# Shaping a nanobody against a Streptomyces acyl carrier protein

The starting design is a nanobody (VHH) with no reliably predicted position on its target, an acyl carrier protein from Streptomyces. Every structure and outcome here is computed by prediction, and none is measured in an assay.

Target sequence: MERQELVLIIEKALSEVLERPVSGLTEETALFDELQLTSLAVLGMLMSVEEATGISVDPEGLDIDDLRTLGSFADYVEAAIREEEIHKEEGTS

Starting nanobody: QVQLQESGGGLVQAGDSLRLSCAASGRTDRIGSMGWFRQAPGKEREFVAGIRWSNGSTHYADFVKGRFTISRDNVKNTVYLQMNSLKPEDTAVYYCAASAYPSPTLRESRIRYWGQGTQVTVSS

Computed backbone of the complex, before any changes:
């Protein structure tokens, strides 16, 4: 999955949970400070991203650094996607 | 697919400094964060310091804050641990660790690649 496609998925998830359009975000956009994302909305965002990407995310496994900005969250999702691909290739063990 | 090669351990006196190095090779494009754990005799392995590969942000265990500094060299795919003001309780085997996940707070359950360990011994 390309980075630009992932960023669009996250923007869509943010629009849904914030109940307003968000567009033109940058990787430096602060999720809590600039978008005023709440803890409950984080869960909604994760659910939307899991649906679009097929990954499984444990909310207790997230670090605050993973949620600091749009870019840091995209980094986390990319890592989760790659880890699931590796497990599928090795999952016969 | 990723190999971690540690160096820089040794025997030193209390108050001395040491610098550990860990070079990563292989599929380094899958590294999101790197860091260090340590294990003293008879104790559980514990997190020391970590660094996010993408932007260099760092996190330190409470017991080392102020004395140790983690840094990276992206060109060499190498992470360093500068250890200053060493104490006898810092005596341990220090392990380099790499995770696909970007958080600099490395969780042992997320570590896919470990180094062989390098001994640091601090005498009083």
């Amino acid at each position: 999955m390309e980075r630009q496609e992932l960023v669009l998925i996250i923007e869509k998830a943010l629009s849904e949970v914030l109940e307003r359009p968000v567009s033109g975000l940058t990787e430096e956009t602060a999720l809590f400070d600039e978008l005023q994302l709440t803890s409950l909305a984080v869960l909604g965002m994760l659910m939307s991203v899991e649906e679009a990407t097929g990954i499984s995310v444990d909310p207790e496994g997230l670090d605050i650094d993973d949620l600091r900005t749009l870019g840091s969250f995209a980094d986390y999702v990319e890592a989760a996607i790659r880890e699931e691909e590796i497990h599928k290739e090795e999952g016969t063990s | 697919q990723v190999q971690l090669q540690e160096s820089g351990g040794g025997l030193v006196q209390a108050g001395d400094s040491l610098r550990l190095s860990c070079a990563a090779s292989g599929r380094t494009d899958r590294i999101g964060s790197m860091g260090w754990f340590r294990q003293a005799p008879g104790k559980e392995r514990e997190f020391v310091a970590g660094i996010r590969w993408s932007n260099g942000s760092t996190h330190y265990a409470d017991f080392v804050k102020g004395r140790f500094t983690i840094s990276r060299d992206n060109v060499k795919n190498t992470v360093y641990l500068q250890m200053n003001s060493l104490k006898p309780e810092d005596t341990a085997v220090y392990y380099c660790a790499a995770s696909a996940y970007p958080s600099p707070t490395l969780r042992e359950s997320r570590i896919r690649y470990w180094g062989q360990g390098t001994q640091v011994t601090v005498s009083s």

Residues are numbered sequentially along each chain, without an antibody numbering scheme. All swaps are in the nanobody, and each variant is compared with the parent sequence, the best design up to that point.

## Variant 1

The swaps p.Ala100Leu and p.Tyr101Leu put adjacent leucines in CDR3, where the old residues have no dependable contacts. Predicted affinity is lower. The nanobody still finds no settled position, so contacts cannot explain the drop.

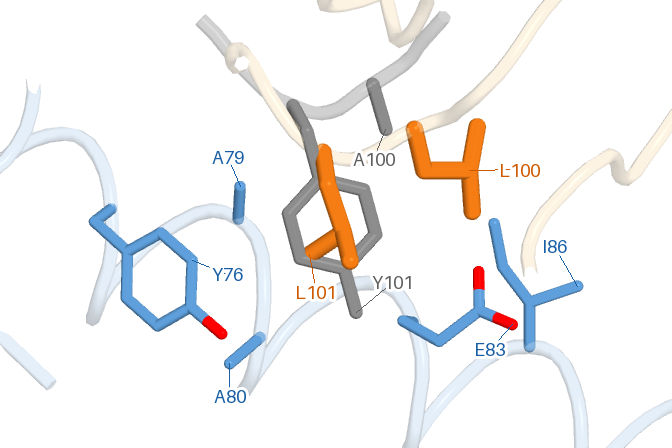
Close-up of p.Ala100Leu and p.Tyr101Leu with target Tyr76, Ala79 and Glu83, showing old side chains in gray, new ones in orange and target residues in blue. Throughout, dashed lines are the polar contacts of just the one model drawn; only those that persist from model to model count as bonds in the text.

## Variant 2

Also in CDR3, p.Thr105Gly removes a small polar side chain and p.Arg112Tyr trades a positive charge for a ring; neither old residue has a known partner. The pair is predicted to be damaging. Placement remains uncertain, though losing an arginine may be unfavorable against so acidic a target.

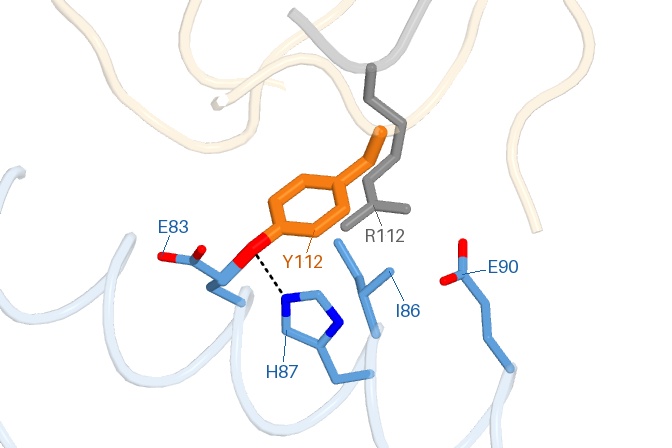
The p.Arg112Tyr swap with target Glu83, Ile86, His87 and Glu90.

## Variant 3

Here p.Arg30Gln in CDR1 joins p.Tyr101Ala and p.Ser103Val in CDR3, again at positions with no assignable contacts. This combination is predicted to be harmful. No trustworthy complex emerges to show why.

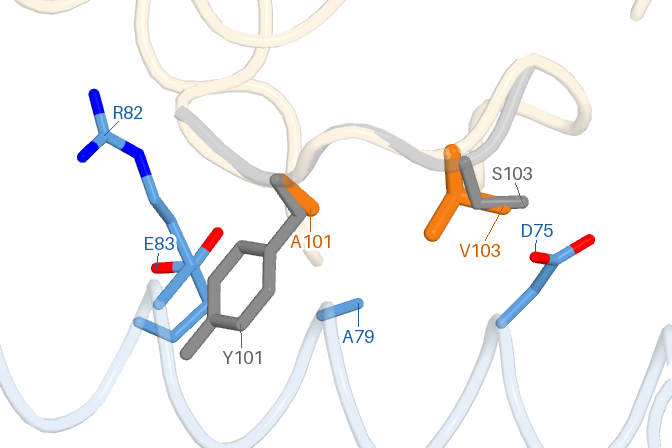
The p.Tyr101Ala and p.Ser103Val swaps with target Asp75, Ala79, Arg82 and Glu83, the old binder laid onto the new pose.

## Variant 4

The swap p.Arg30Glu reverses a charge in CDR1, while p.Tyr101Leu and p.Pro104Ser alter CDR3. The old residues have no established partners. Together the swaps are predicted to be advantageous, and all three enter the parent sequence.

The nanobody now has a well-defined position. Its Leu101 rests on a helical patch formed by target Tyr76, Ala79 and Ala80, a natural site for an aliphatic side chain. Its Ser104 hydrogen-bonds to target Asp63, in a loop, through both side chain and backbone. Proline has neither a hydroxyl nor a backbone NH to donate, which may explain part of the gain. Glu30 makes no lasting contact with the target. No swap can take sole credit, and Leu101 did not settle the complex in variant 1.

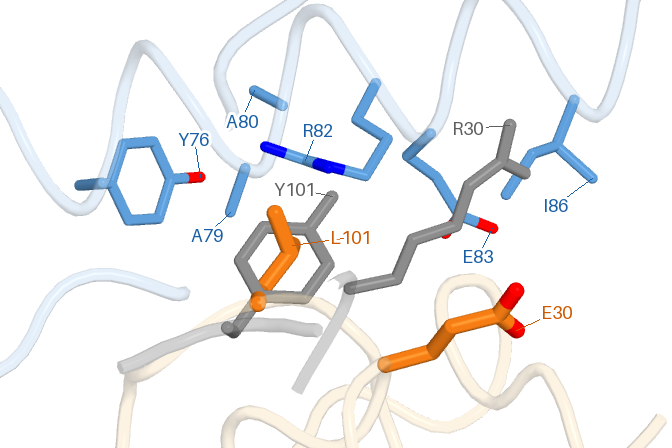
The p.Tyr101Leu and p.Arg30Glu swaps with target Tyr76, Ala79, Ala80, Arg82 and Glu83.

## Variant 5

This variant combines p.Arg52Asn in CDR2 with p.Leu101Phe and p.Arg110His in CDR3. In the parent sequence, Arg52 forms salt bridges with target Asp63 and Asp66 and lies against Asp65 and Asp66. Leu101 covers the helical patch, and Arg110 hydrogen-bonds to the backbone of target Ser56.

Predicted affinity is far lower, and the docking becomes unreliable. Neutral asparagine cannot make salt bridges, a likely cost, though the shorter histidine and bulkier phenylalanine may contribute.

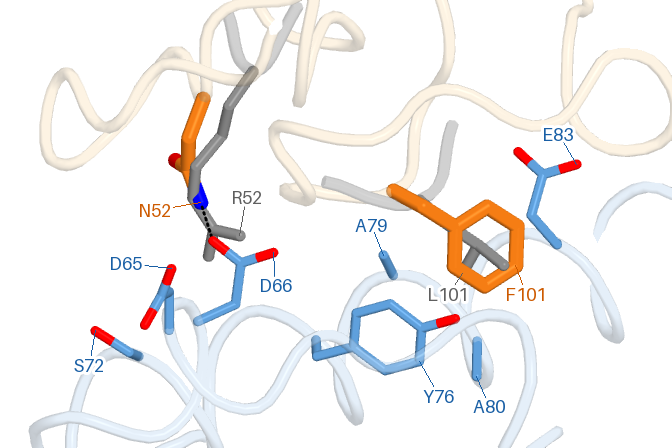
The p.Leu101Phe and p.Arg52Asn swaps with target Asp65, Asp66, Tyr76 and Ala79.

## Variant 6

The swaps are p.Trp53Leu in CDR2 and p.Thr105Gly. Trp53 has no persistent target contact, and Thr105 only grazes the target from Glu60 to Asp63. The change is predicted to be harmful, leaving no clear binding arrangement. The contacts do not explain this; Trp53 might support the nanobody's own loops.

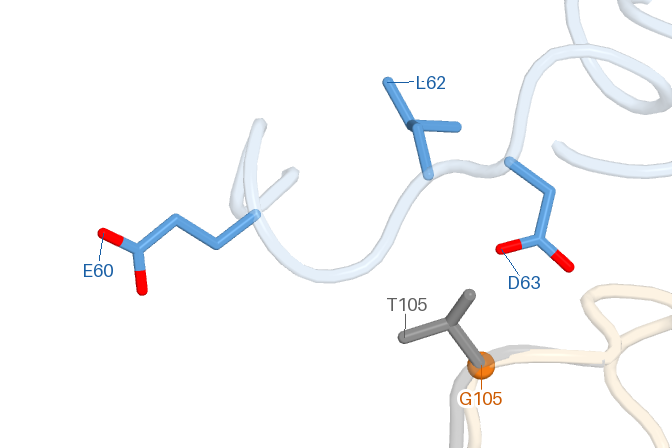
The p.Thr105Gly swap with target Glu60, Leu62 and Asp63.

## Variant 7

Next come p.Ser103Leu, p.Thr105Arg and p.Arg112Asp. Ser103 hydrogen-bonds to target Asp66 and the Gly61 backbone, Thr105 sits at the edge of contact, and Arg112 forms salt bridges with target Glu83 and Glu90.

The set is predicted to be severely damaging, and the defined complex is lost. Leucine cannot replace the serine hydroxyl, and an aspartate at 112 would probably repel the glutamates that arginine attracts.

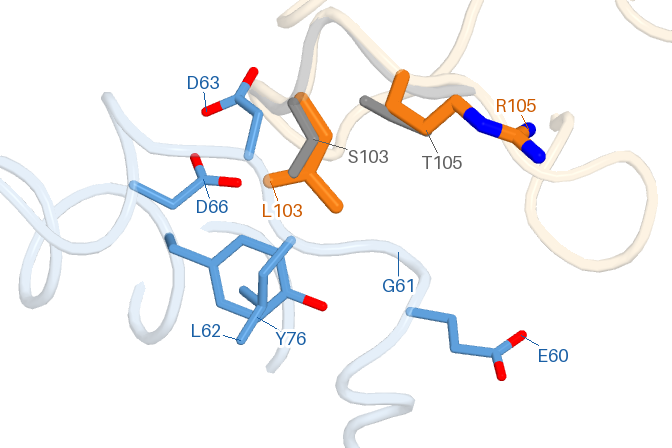
The p.Ser103Leu and p.Thr105Arg swaps with target Gly61, Asp63 and Asp66, the variant laid onto the parent's pose.

## Variant 8

The swaps p.Arg52Lys, p.Leu101Val and p.Ser104Thr each preserve chemical character. They affect the arginine at the target's aspartate cluster, the leucine on its helical patch and the serine bonded to its Asp63. Predicted affinity is lower.

The nanobody shifts. Lys52 keeps the salt bridges but loses arginine's packing, while Val101 stays on the patch and also touches target Glu83. Thr104 leaves target Asp63 to bond with the backbone of Glu60 and Gly61. The nanobody's Asn55 and Ser57 now bond to Asp63, and its His59 meets Glu60. Gone are the hydrogen bonds from Ser57 to target Asp65 and from Ser103 to target Asp66, along with Arg107's packing on target Gly61. The new contacts apparently fail to repay these losses, suggesting that shape matters alongside charge.

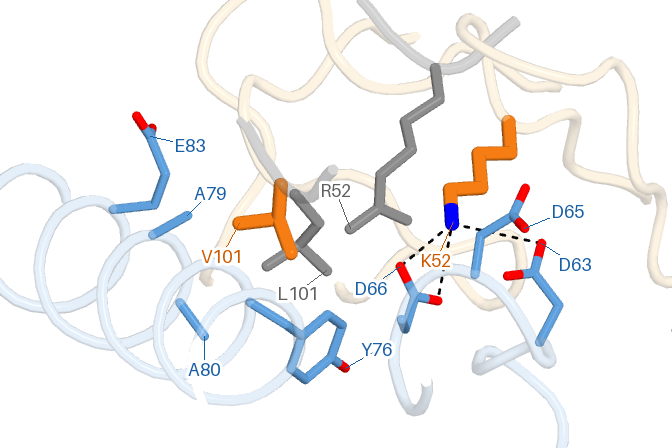
The p.Leu101Val and p.Arg52Lys swaps with target Asp63, Asp66, Tyr76 and Glu83.

## Variant 9

Now p.Leu101Val accompanies p.Ser103Leu and p.Thr105Arg, changing the contact with the helical patch, the hydroxyl bonded to target Gly61 and Asp66, and the marginal threonine. The result is predicted to be very harmful, with no dependable placement. Arg112 is intact this time, so its loss need not be the whole explanation for variant 7; the shared swaps at 103 and 105 are suspects.

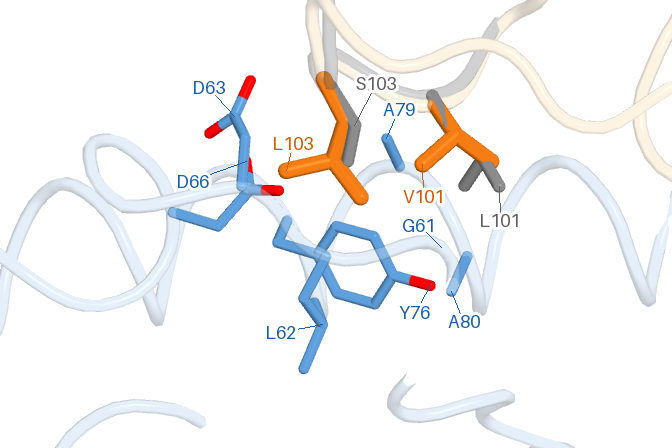
The p.Ser103Leu and p.Leu101Val swaps with target Gly61, Asp66, Tyr76 and Ala79, the variant laid onto the parent's pose.

## Variant 10

With p.Arg52Gly and p.Ser103Lys, a positive charge leaves CDR2 and another appears in CDR3. Both old residues engage target Asp66. Predicted affinity is much lower, and the nanobody's position becomes uncertain. Glycine gives up the salt bridges, and lysine is probably too long for the serine's site despite its complementary charge.

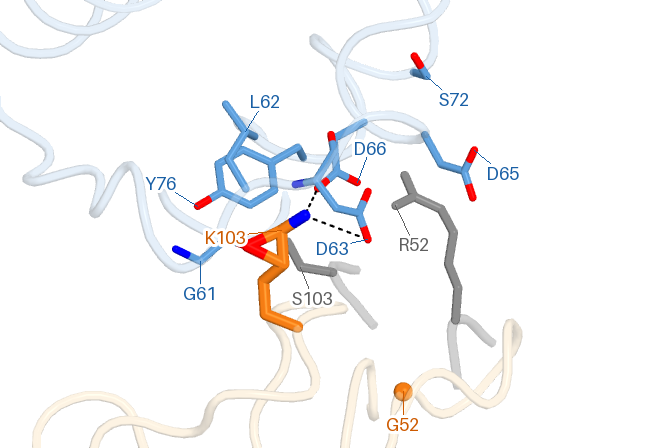
The p.Ser103Lys and p.Arg52Gly swaps with target Gly61, Asp63, Asp65 and Asp66.

## Variant 11

This variant carries p.Leu101Phe, p.Pro102Tyr and p.Arg107Ser. Leu101 and Pro102 both lean on target Tyr76, while Arg107 pairs with target Asp58 and lies against Glu60 and Gly61. The swaps are predicted to be strongly damaging, and no convincing interface remains. Adjacent aromatic rings may crowd the helix, while losing proline could loosen the loop and serine cannot keep the salt bridge.

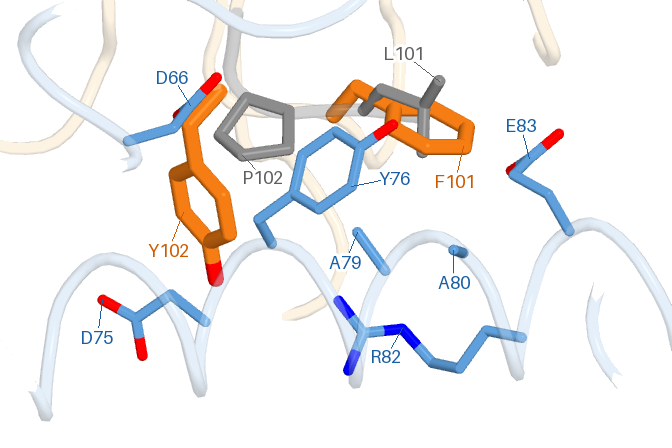
The p.Leu101Phe and p.Pro102Tyr swaps with target Tyr76, Ala79 and Ala80.

## Variant 12

Here p.Ala100Leu is paired with p.Thr105Gly. Ala100 touches target Glu83, and Thr105 skims the stretch from Glu60 to Asp63. Predicted affinity is far higher, and both swaps join the parent sequence.

Leu100 lies against target Arg82 as well as Glu83, plausibly covering the hydrocarbon portions of these charged side chains. Gly105 only brushes target Gly61 and Asp63, though it may let the loop relax. The nanobody's Arg110 gains packing and a salt bridge with Glu83, while Arg112 gives up its bridge to that residue. Both swaps appeared in earlier variants that fared worse, so their value seems to depend on the surrounding sequence.

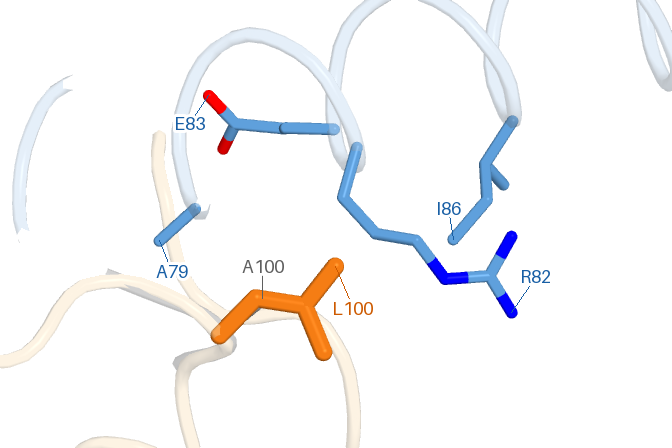
The p.Ala100Leu swap with target Ala79, Arg82, Glu83 and Ile86.

## Variant 13

The swaps p.Gly105Asp and p.Arg112Phe replace the glycine near target Asp63 and the arginine paired with target Glu90. They are predicted to be highly harmful, and the complex loses definition. Likely reasons are a negative charge beside an acidic loop and the loss of a salt bridge.

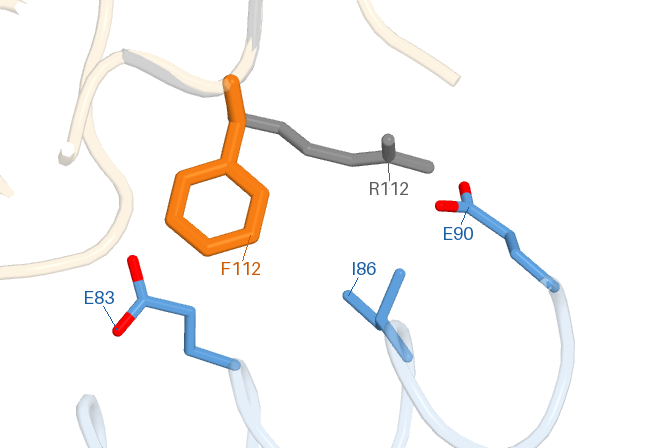
The p.Arg112Phe swap with target Glu83, Ile86 and Glu90, the variant laid onto the parent's pose.

## Variant 14

In this variant, p.Leu100Val shortens the side chain against target Arg82 and Glu83, and p.Arg112Asp reverses the charge facing target Glu90. Predicted affinity falls far lower, with no secure docking. Repulsion from Glu90 is a reasonable explanation, and valine may also lack leucine's reach.

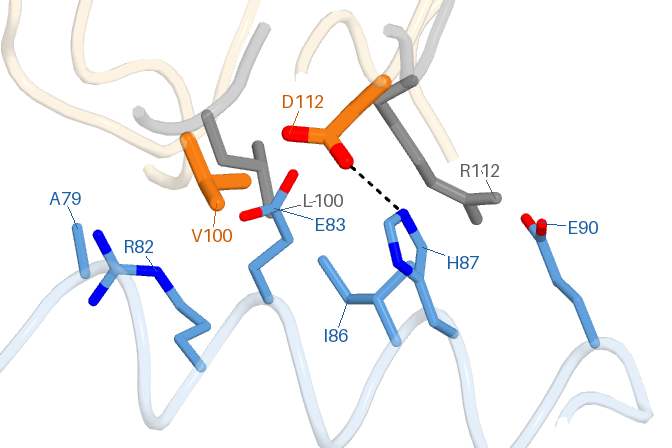
The p.Leu100Val and p.Arg112Asp swaps with target Arg82, Glu83 and Glu90.

## Variant 15

The swaps p.Arg52Lys and p.Pro102Lys put lysines where arginine bridges target Asp63 and Asp66 and where proline meets target Tyr76. This is predicted to be very damaging, and the arrangement is no longer reliable. Lys52 kept its salt bridges in variant 8, which casts suspicion on losing the rigid proline, although the backgrounds differ.

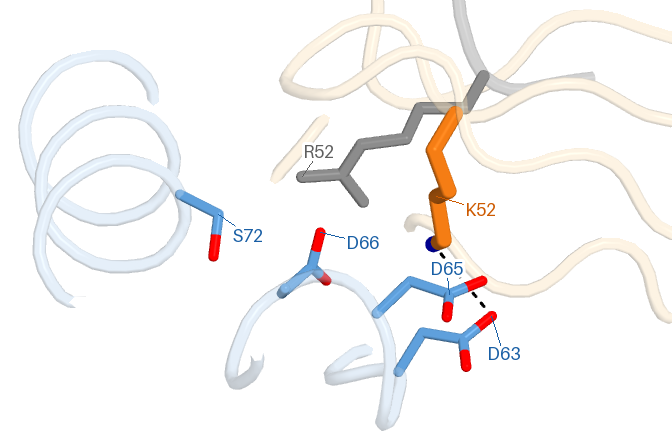
The p.Arg52Lys swap with target Asp63, Asp65, Asp66 and Ser72.

## Variant 16

Here p.Leu101Trp comes with p.Arg110Ser and p.Arg112Tyr. Leu101 occupies the helical patch, Arg110 engages target Ser56 and Glu83, and Arg112 pairs with target Glu90. The combination is predicted to be severely harmful, leaving placement unresolved. Neither replacement for arginine can form a salt bridge, and tryptophan may be too large for the patch.

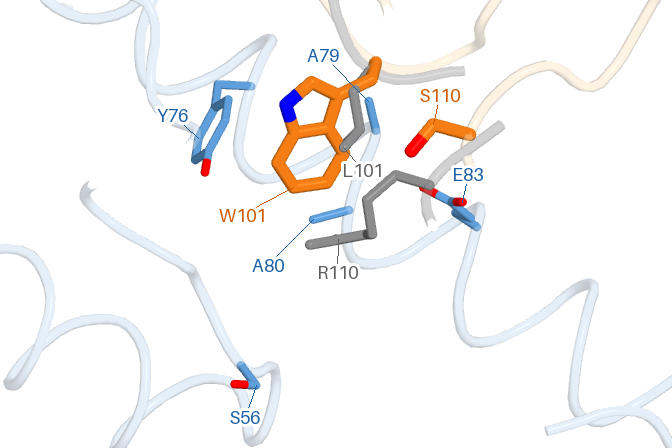
The p.Leu101Trp and p.Arg110Ser swaps with target Ser56, Tyr76, Ala79 and Glu83.

## Variant 17

The swaps p.Ser103Asn and p.Gly105Glu change the serine bonded to target Asp66 and the glycine beside target Gly61 and Asp63. Predicted affinity is much lower, without a well-supported complex. Asparagine can donate hydrogen bonds but may not fit the serine's geometry, and glutamate probably meets repulsion from the acidic loop.

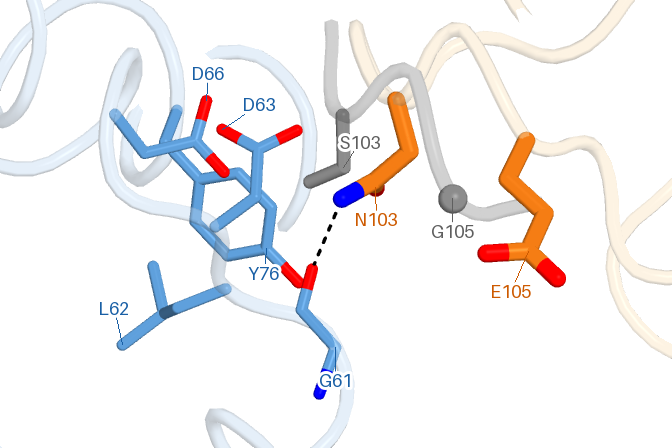
The p.Ser103Asn and p.Gly105Glu swaps with target Gly61, Asp63 and Asp66.

## What this target wants

The best design is variant 12, carrying p.Arg30Glu, p.Ala100Leu, p.Tyr101Leu, p.Pro104Ser and p.Thr105Gly. Its interface is confidently modelled, and its predicted affinity is far higher than that of the start.

Final nanobody: QVQLQESGGGLVQAGDSLRLSCAASGRTDEIGSMGWFRQAPGKEREFVAGIRWSNGSTHYADFVKGRFTISRDNVKNTVYLQMNSLKPEDTAVYYCAASLLPSSGLRESRIRYWGQGTQVTVSS

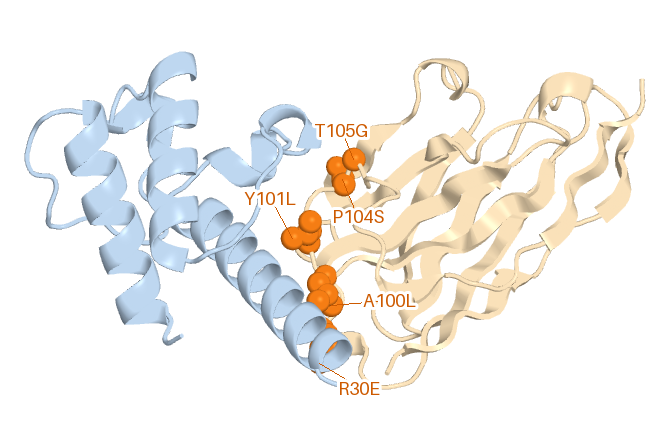
The whole final complex, with the target in pale blue, the nanobody in pale orange and side chains that differ from the start as orange spheres.

No swap was tested alone, so preferences at single positions are inferences. The predictions favor arginines facing the target's acidic groups: nanobody Arg52 at Asp63 and Asp66, Arg110 at Glu83, and Arg112 at Glu90. Arg107 and Arg110 also bond to the target backbone, at Glu60 and Ser56 respectively.

Close to the aspartates, they favor small hydrogen-bond donors, with nanobody Ser57, Ser103 and Ser104 meeting target Asp65, Asp66 and Asp63 in that order. Along the helix they favor moderate nonpolar side chains: Leu100 against target Arg82 and Glu83, Leu101 on Tyr76, Ala79 and Ala80, and Pro102 against Tyr76.

The predictions argue against removing the interface arginines, placing aromatic rings at 101, replacing Pro102, enlarging Ser103, or putting a charged side chain at 105, where the best design has glycine.